Side-chain requirements for a nanobody against Collinsella HPr

The site on the HPr family phosphocarrier protein from Collinsella poses a problem of mixed chemistry. Its helices expose alanine, leucine and methionine, while acidic residues lie in the adjoining loops, so a binder must cover a nonpolar surface and also accommodate the charges at its edge.

Target sequence: MIEFSHVISDAEGLHARPVALVASAVHPWESSVTVTCRGASTSARDLMGLMGLCARRGDELAVRVEGPDEEACAAALREVFTF

Starting nanobody: EVQLVESGGGLVQPGGSLRLSCAASGRTVSTRDVAWFRQAPGQEREFVAGIEPERDPVLYADSVRGRFTNSRDNSKNTLYLQMNSLRAEDTAVYYCAAVERYYSREGNSYEYEFYWGQGTLVTVSS

The predicted pose of the binder on its target:
């Protein structure tokens, strides 16, 4: 199990574009990826769930990666969390 | 090709109600993630409510939770947004969106596209 966090800097927060990037990046991996913001959690594969977090600039996203390929998956995801 | 047409916008007083409709092409509402967004003057589009295939509406922005109800009629391929207890801050152009998913030709990854309607204006003003 690997965890990392990201504080959003994008003025629009976790909107349609960064949500699409995260969901695309998770697709090739087998690991479970859970994103938590202010106590609400959703799968990173759930595009509507990510939107529903309504995360804004300054919010901290906690990312939990768990599975057989978790190290490679987490490394790839860190590259995508730049919004 | 996904086509989306919003209707039902208009001028309404604070505390009033409106029901928006989004008529979609084909079987979009039953087979794709669909959502309502809104854009106030000078602001970026923001998420309002979303529905996934085969599930009831469960996702709302905090600012509208308890006041808006997102629903669908798969037989009419139509998405609805019932807006109650409207406030001046709800003034915006409301957009219906659908999400298309494609496999990338460069490998084993999804690409996501958002398809948007033309929008319908809701003005909440005395």
């Amino acid at each position: 199990m690997i965890e990392f966090s990201h504080v959003i800097s994008d003025a629009e927060g976790l909107h349609a574009r960064p949500v699409a990037l995260v969901a695309s990046a998770v697709h090739p991996w087998e690991s479970s990826v859970t994103v938590t913001c202010r106590g609400a959690s959703t799968s990173a594969r759930d595009l509507m769930g990510l939107m529903g977090l309504c995360a804004r600039r300054g919010d901290e996203l906690a990312v939990r990666v768990e599975g057989p390929d978790e190290e490679a998956c987490a490394a790839a995801l860190r590259e995508v969390f730049t919004f | 090709e996904v086509q989306l047409v919003e209707s039902g916008g208009g001028l309404v007083q604070p505390g009033g109600s409106l029901r928006l409709s989004c008529a979609a092409s084909g079987r979009t509402v039953s087979t794709r993630d669909v959502a309502w967004f809104r854009q106030a003057p000078g602001q970026e589009r923001e998420f309002v409510a979303g529905i996934e295939p085969e599930r009831d509406p469960v996702l709302y922005a905090d600012s509208v939770r308890g006041r808006f109800t997102n629903s669908r009629d798969n037989s009419k391929n139509t998405l609805y947004l019932q807006m109650n207890s409207l406030r001046a801050e709800d003034t915006a152009v409301y957009y219906c969106a659908a999400v298309e998913r494609y496999y990338s030709r460069e490998g084993n990854s999804y690409e996501y596209e958002f398809y948007w309607g033309q929008g319908t204006l809701v003005t909440v003003s005395s």

All structures here are models, and computation alone decides whether a change strengthens, weakens or maintains binding. Residues are numbered sequentially along each chain, without an antibody numbering scheme. Every mutation is in the nanobody and is made on the incumbent, the best design so far.

(1) The first design changes tyrosine 112 to aspartate, replacing a CDR3 ring that lies against target Ala20, Ala23, Ser24 and Leu47. It is inferior by the score. No reliable binding orientation emerges, probably because a short, charged side chain is costly to bury on this largely nonpolar patch.

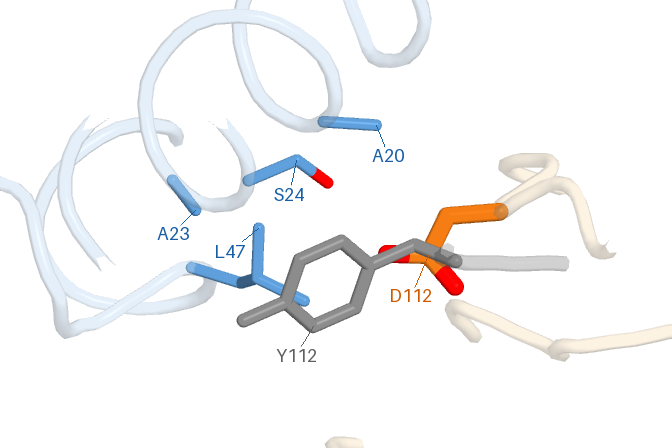
Tyrosine 112 to aspartate, with the old side chain in gray, the new in orange, and target Ala20, Ala23, Ser24 and Leu47 in blue. The close-ups each come from a single predicted structure, whose polar contacts are dashed; the discussion ignores those that don't recur across predictions.

(2) Mutating tyrosine 112 to methionine offers the same target patch a flexible, nonpolar chain. The design comes out behind in the prediction, again without a dependable pose. Hydrophobicity alone seems insufficient, and the ring's flat shape may matter.

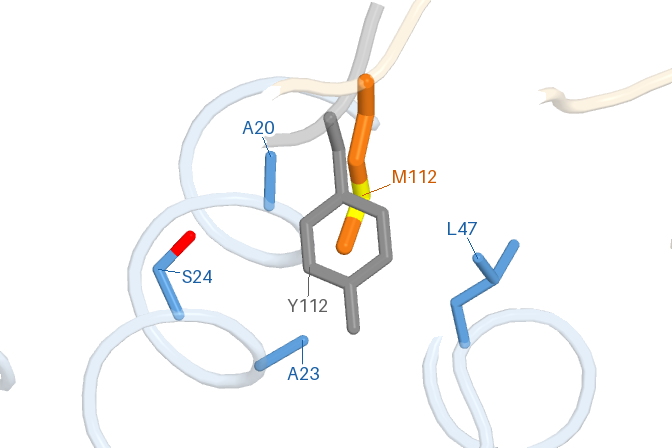
Tyrosine 112 to methionine, beside target Ala20, Ala23, Ser24 and Leu47.

(3) Changing alanine 35 to leucine enlarges a CDR1 residue that touches target Met48. The prediction is essentially level, and the incumbent stays. Leucine meets the same methionine, suggesting room for extra bulk but no reward for it.

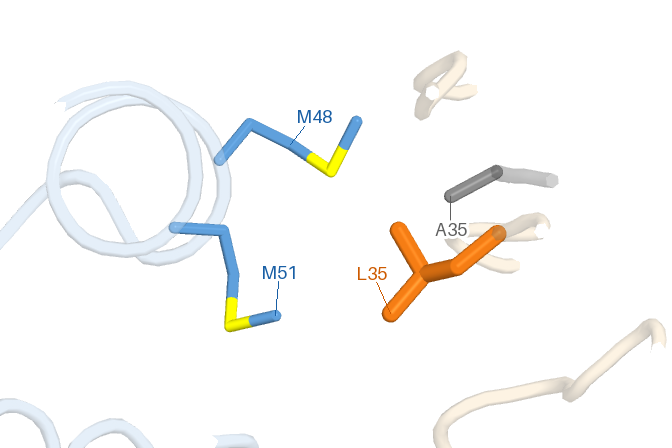
Alanine 35 to leucine, near target Met48 and Met51.

(4) The mutation of asparagine 108 to threonine alters a CDR3 residue that only grazes target His27 and Pro28. It is computed to be neutral and is not retained. Threonine makes equally faint contact, as might be expected at the rim.

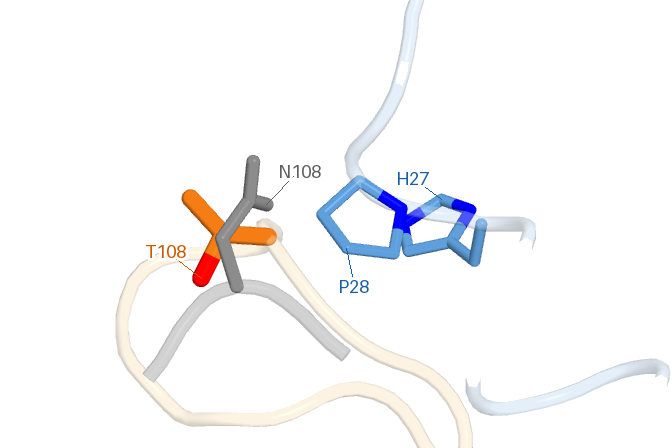
Asparagine 108 to threonine, near target His27 and Pro28.

(5) Changing tyrosine 110 to valine shrinks a CDR3 residue that rests on target His27 and hydrogen-bonds through its backbone to target Ser24. This design is superior by the score and becomes the incumbent. Both interactions persist, and binder Phe114 now reaches target Leu47. The backbone bond needs no ring, and the compact valine may let the loop settle more closely.

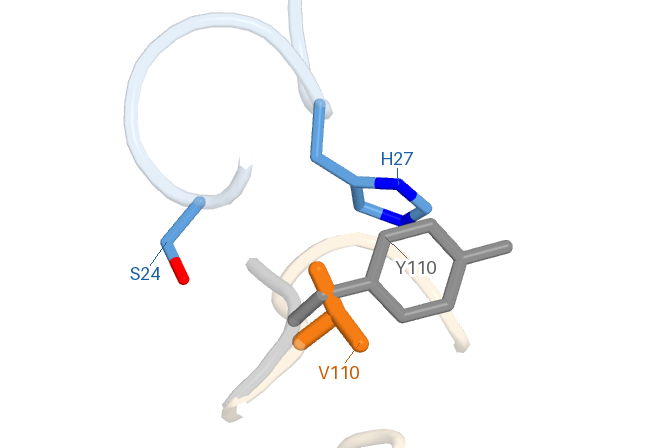
Tyrosine 110 to valine, with target Ser24 and His27.

(6) In CDR1, the mutation of valine 34 to threonine adds polarity to a residue in marginal contact with target Met48. The score scarcely moves, leaving the incumbent in place. The similarly shaped threonine remains marginal, and a new contact between binder Trp116 and target Ala16 brings no evident benefit.

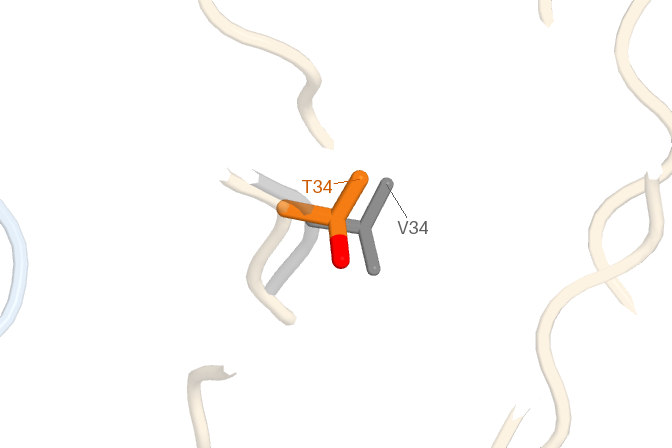
Valine 34 to threonine, with no target residue near enough to be drawn.

(7) Changing phenylalanine 114 to valine removes a CDR3 ring that contacts target Ala16, Leu47 and Met51. The mutation is computed to be strongly unfavorable. The nanobody can no longer be placed with confidence, plausibly because valine is too short to span these nonpolar residues.

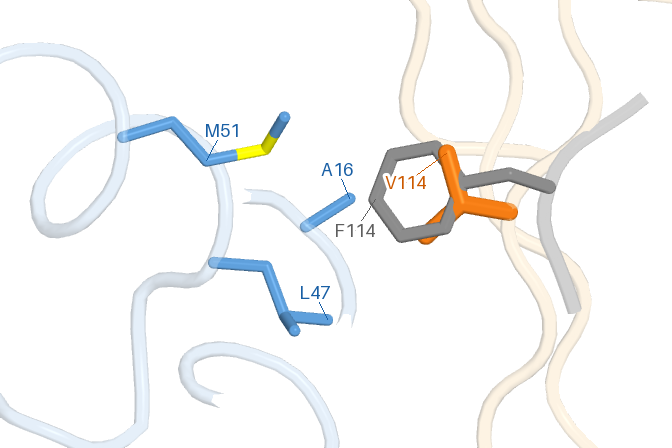
Phenylalanine 114 to valine, among target Ala16, Leu47 and Met51.

(8) The mutation of glutamate 52 to arginine reverses the charge of a CDR2 residue that touches target Met48 and sits close to the likewise negative target Asp46. The design comes out ahead in the prediction and is the new incumbent. Arginine lies against both residues and forms a salt bridge with Asp46, although binder Phe114 loses target Met51. Turning repulsion into attraction is the likely source of the gain.

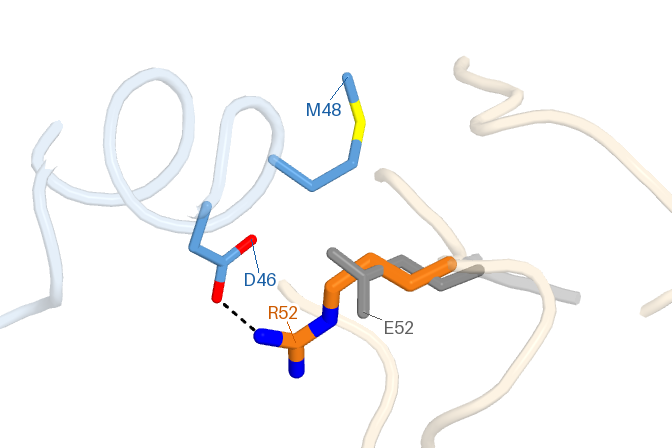
Glutamate 52 to arginine, with target Asp46 and Met48.

(9) This design combines glycine 50 to glutamine, arginine 55 to asparagine and phenylalanine 114 to methionine. In the incumbent, Gly50 brushes target Met48, Phe114 touches target Ala16, and Arg55, originally paired with target Asp46, no longer has a stable partner. The result is far inferior by the score, with no trustworthy pose. Loss of the ring is a plausible cause given design 7, but crowding at position 50 could also contribute.

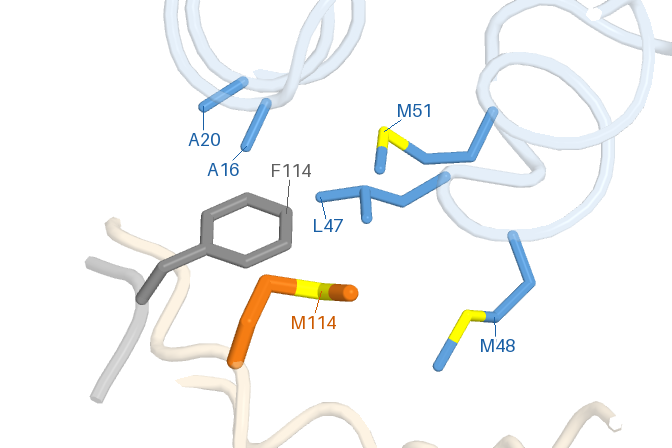
Phenylalanine 114 to methionine, amid target Ala16, Ala20, Leu47, Met48 and Met51.

(10) Here the mutations are arginine 52 to tyrosine, arginine 101 to glutamate and serine 109 to arginine. Arg52 holds the salt bridge to target Asp46, while in CDR3 Arg101 makes no lasting contact and Ser109 skims target His27. The combination is computed to be unfavorable. Tyr52 keeps the packing and hydrogen-bonds to target Asp46 and the backbone of target Gly49, and binder Phe114 gains target Met48. The other new residues have no stable partners. Neutral hydrogen bonds may not replace the ion pair, though the mutations cannot be separated.

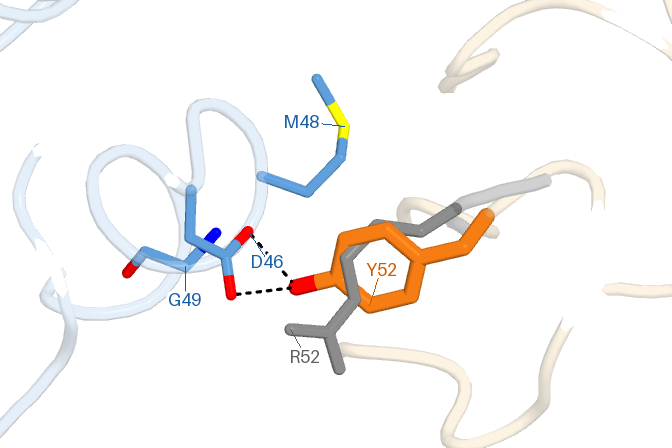
Arginine 52 to tyrosine, with target Asp46, Met48 and Gly49.

(11) The changes arginine 52 to phenylalanine, arginine 55 to tyrosine and phenylalanine 114 to tyrosine affect, respectively, the partner of target Asp46, an unengaged residue and the ring on target Ala16. The design falls far behind in the prediction, and its placement is uncertain. Losing the salt bridge and bringing a hydroxyl onto nonpolar surface are both possible causes.

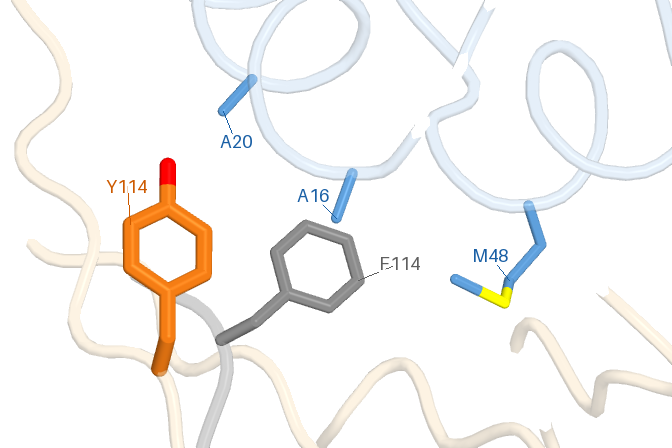
Phenylalanine 114 to tyrosine, laid onto the earlier design's pose near target Ala16, Ala20 and Met48.

(12) Mutating arginine 55 to isoleucine removes a CDR2 charge that has no persistent target contact. The design is comparable by the score and is not adopted. Isoleucine is equally unengaged, suggesting that this charge is dispensable once binder Arg52 pairs with target Asp46.

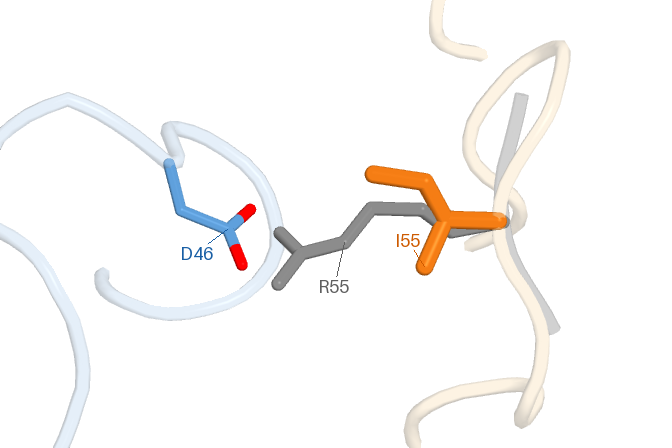
Arginine 55 to isoleucine, near target Asp46.

(13) The single change of arginine 52 to isoleucine replaces the side chain that contacts target Asp46 and Met48. It comes out behind in the prediction. Isoleucine keeps only Met48, and binder Phe114 regains target Met51 without making up the loss. This supports a role for arginine's interaction with Asp46 beyond nonpolar packing.

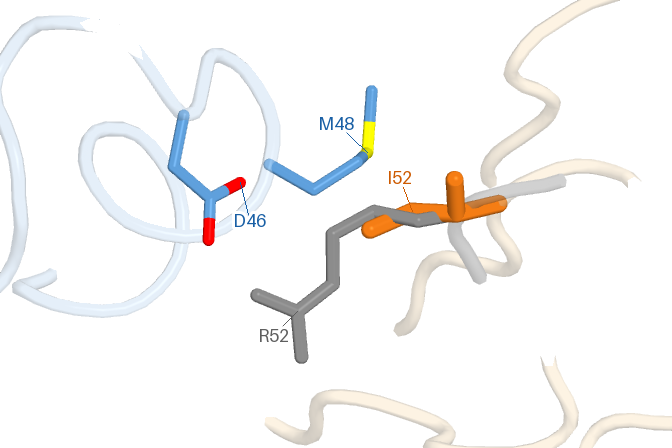
Arginine 52 to isoleucine, with target Asp46 and Met48.

(14) Changing glycine 50 to arginine puts a long, positive side chain where CDR2 hardly reaches target Met48. The mutation is computed to be unfavorable. Arg50 forms a salt bridge with target Asp46 and joins binder Phe37 and Val99 in new contact with Met48. However, binder Arg52 loses Met48, binder Asp33 approaches the like charge of Asp46, and binder Glu44 leaves target Glu12. The added bulk appears to shift the interface at a cost the new ion pair does not repay.

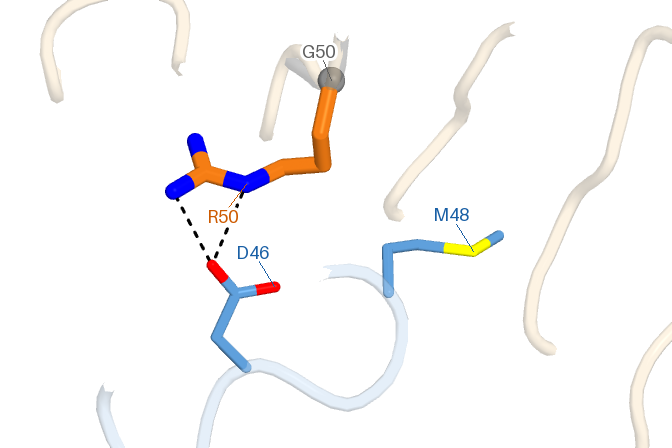
Glycine 50 to arginine, with the old binder laid onto the new pose beside target Asp46 and Met48.

(15) This design carries arginine 52 to tyrosine, arginine 55 to aspartate and arginine 101 to glutamate. Of the old residues, only Arg52 engages the target, at Asp46 and Met48. The design is inferior by the score. Tyr52 touches both and hydrogen-bonds to Asp46, while the new acids find no partners. The lost salt bridge and added negative charge may each count against it.

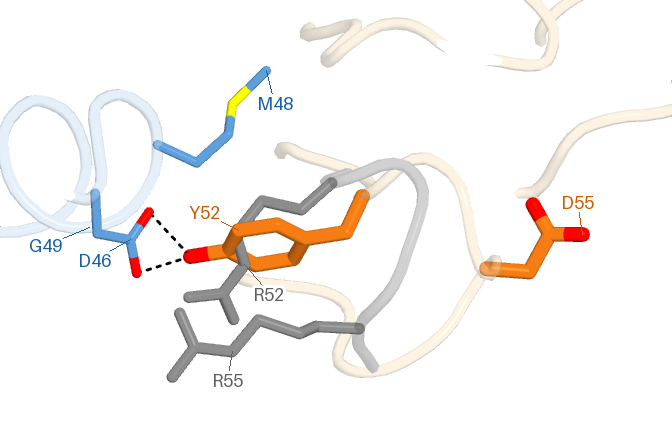
Arginine 52 to tyrosine and arginine 55 to aspartate, near target Asp46, Met48 and Gly49.

(16) The mutations threonine 28 to valine, proline 57 to serine and serine 109 to arginine fall in CDR1, CDR2 and CDR3. Only Ser109 reaches the target, with a slight touch on His27. The set is computed to be favorable, and the design becomes the incumbent. Arg109 likewise grazes His27, and the others remain unengaged. The contacts do not explain the gain, and no single mutation can be credited.

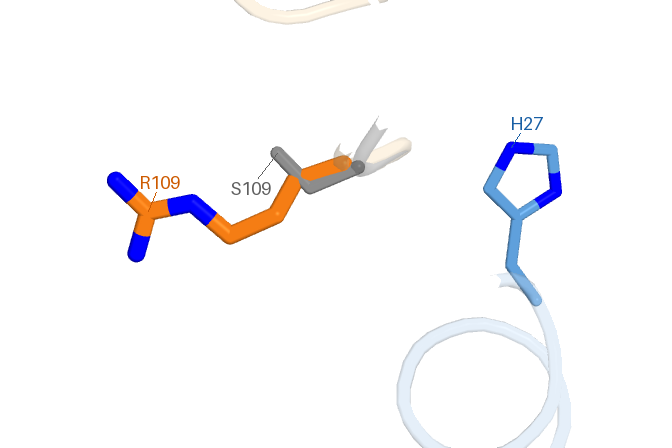
Serine 109 to arginine, beside target His27.

(17) Changing tyrosine 102 to phenylalanine removes a hydroxyl from a CDR3 residue with no regular target contact. The prediction is about even, so the incumbent stands. Phe102 also stays clear of the target, and a new backbone hydrogen bond from binder Tyr112 to target Ser24 gives no clear advantage.

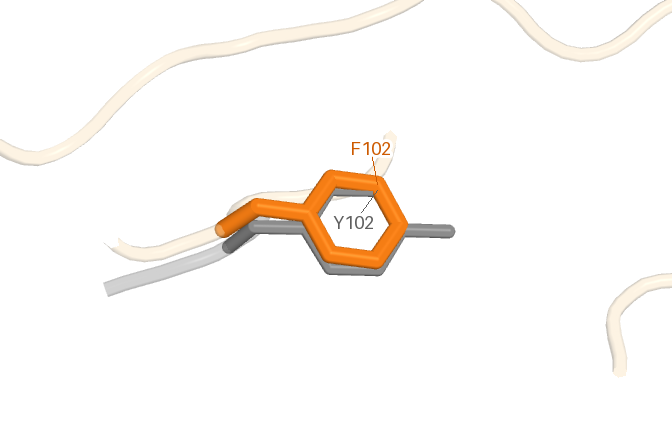
Tyrosine 102 to phenylalanine, with no target residue within drawing range.

(18) This design joins aspartate 33 to tryptophan, leucine 59 to tryptophan and tyrosine 112 to phenylalanine. Asp33 and Leu59 both touch target Met48, and Tyr112 covers target Ala20, Ala23, Ser24 and Leu47. It comes out far behind in the prediction. Phe112 retains those contacts, while both tryptophans meet target Asp46 and Met48, with Trp33 also reaching target Leu47 and Trp59 target Gly49. Binder Phe47 gains Met48 too. The large rings may crowd the region and hinder solvation of Asp46, but the missing hydroxyl cannot be excluded as a cause.

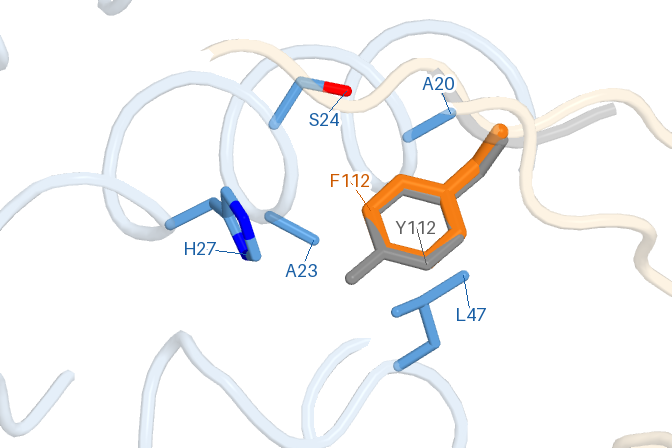
Tyrosine 112 to phenylalanine, with target Ala20, Ala23, Ser24, His27 and Leu47.

(19) The mutations here are arginine 52 to tyrosine, arginine 105 to threonine and asparagine 108 to glycine. Arg52 pairs with target Asp46, Arg105 is unengaged, and Asn108 brushes target His27 and Pro28. The design is inferior by the score. Tyr52 again substitutes a hydrogen bond for the salt bridge, and neither new CDR3 residue holds a contact. The recurring deficit points toward position 52, although tyrosine is never tested alone there.

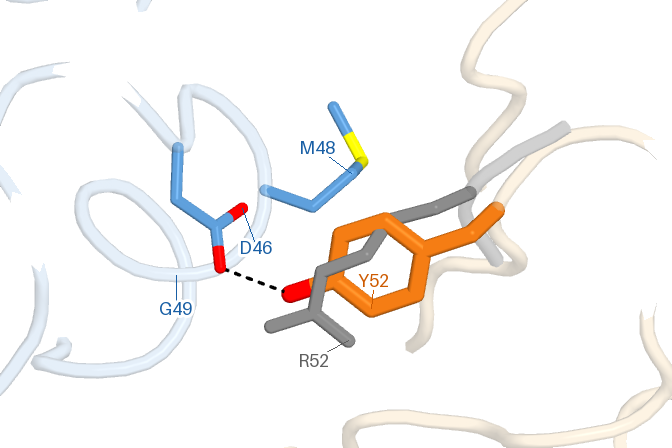
Arginine 52 to tyrosine, near target Asp46, Met48 and Gly49.

The best design overall is design 16, which carries Val28, Arg52, Ser57, Arg109 and Val110. It is far superior to the starting nanobody by the score, and its interface is modelled with confidence.

Final sequence: EVQLVESGGGLVQPGGSLRLSCAASGRVVSTRDVAWFRQAPGQEREFVAGIRPERDSVLYADSVRGRFTNSRDNSKNTLYLQMNSLRAEDTAVYYCAAVERYYSREGNRVEYEFYWGQGTLVTVSS

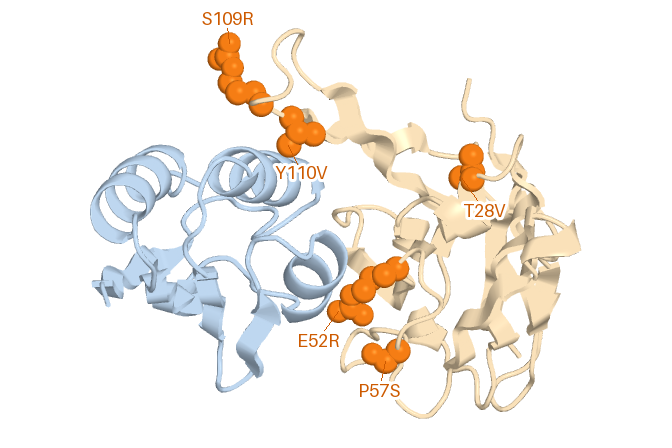
The final complex, with the target in pale blue, the binder in pale orange and the side chains that differ from the start as orange spheres.

The predictions favor a binder that covers the target's helices with aromatic rings: Tyr112 over target Ala20, Ala23, Ser24 and Leu47, and Phe114 against target Ala16 and Met48. At the edges, they favor arginine at binder position 52 to pair with target Asp46, and a compact valine at position 110 that preserves the backbone bond to target Ser24. Binder Phe37 and Phe47 on target Met51, Val99 on target Leu47 and Trp116 on target Ala16 extend the modelled interface, but are untested.

The predictions argue against giving up the rings at binder positions 112 and 114, placing an acidic or neutral residue at 52, or putting a bulky one at 50. Tryptophans at 33 and 59 are suspect, though tested only in combination. Additional contacts around target Met48 do not in themselves improve predicted binding.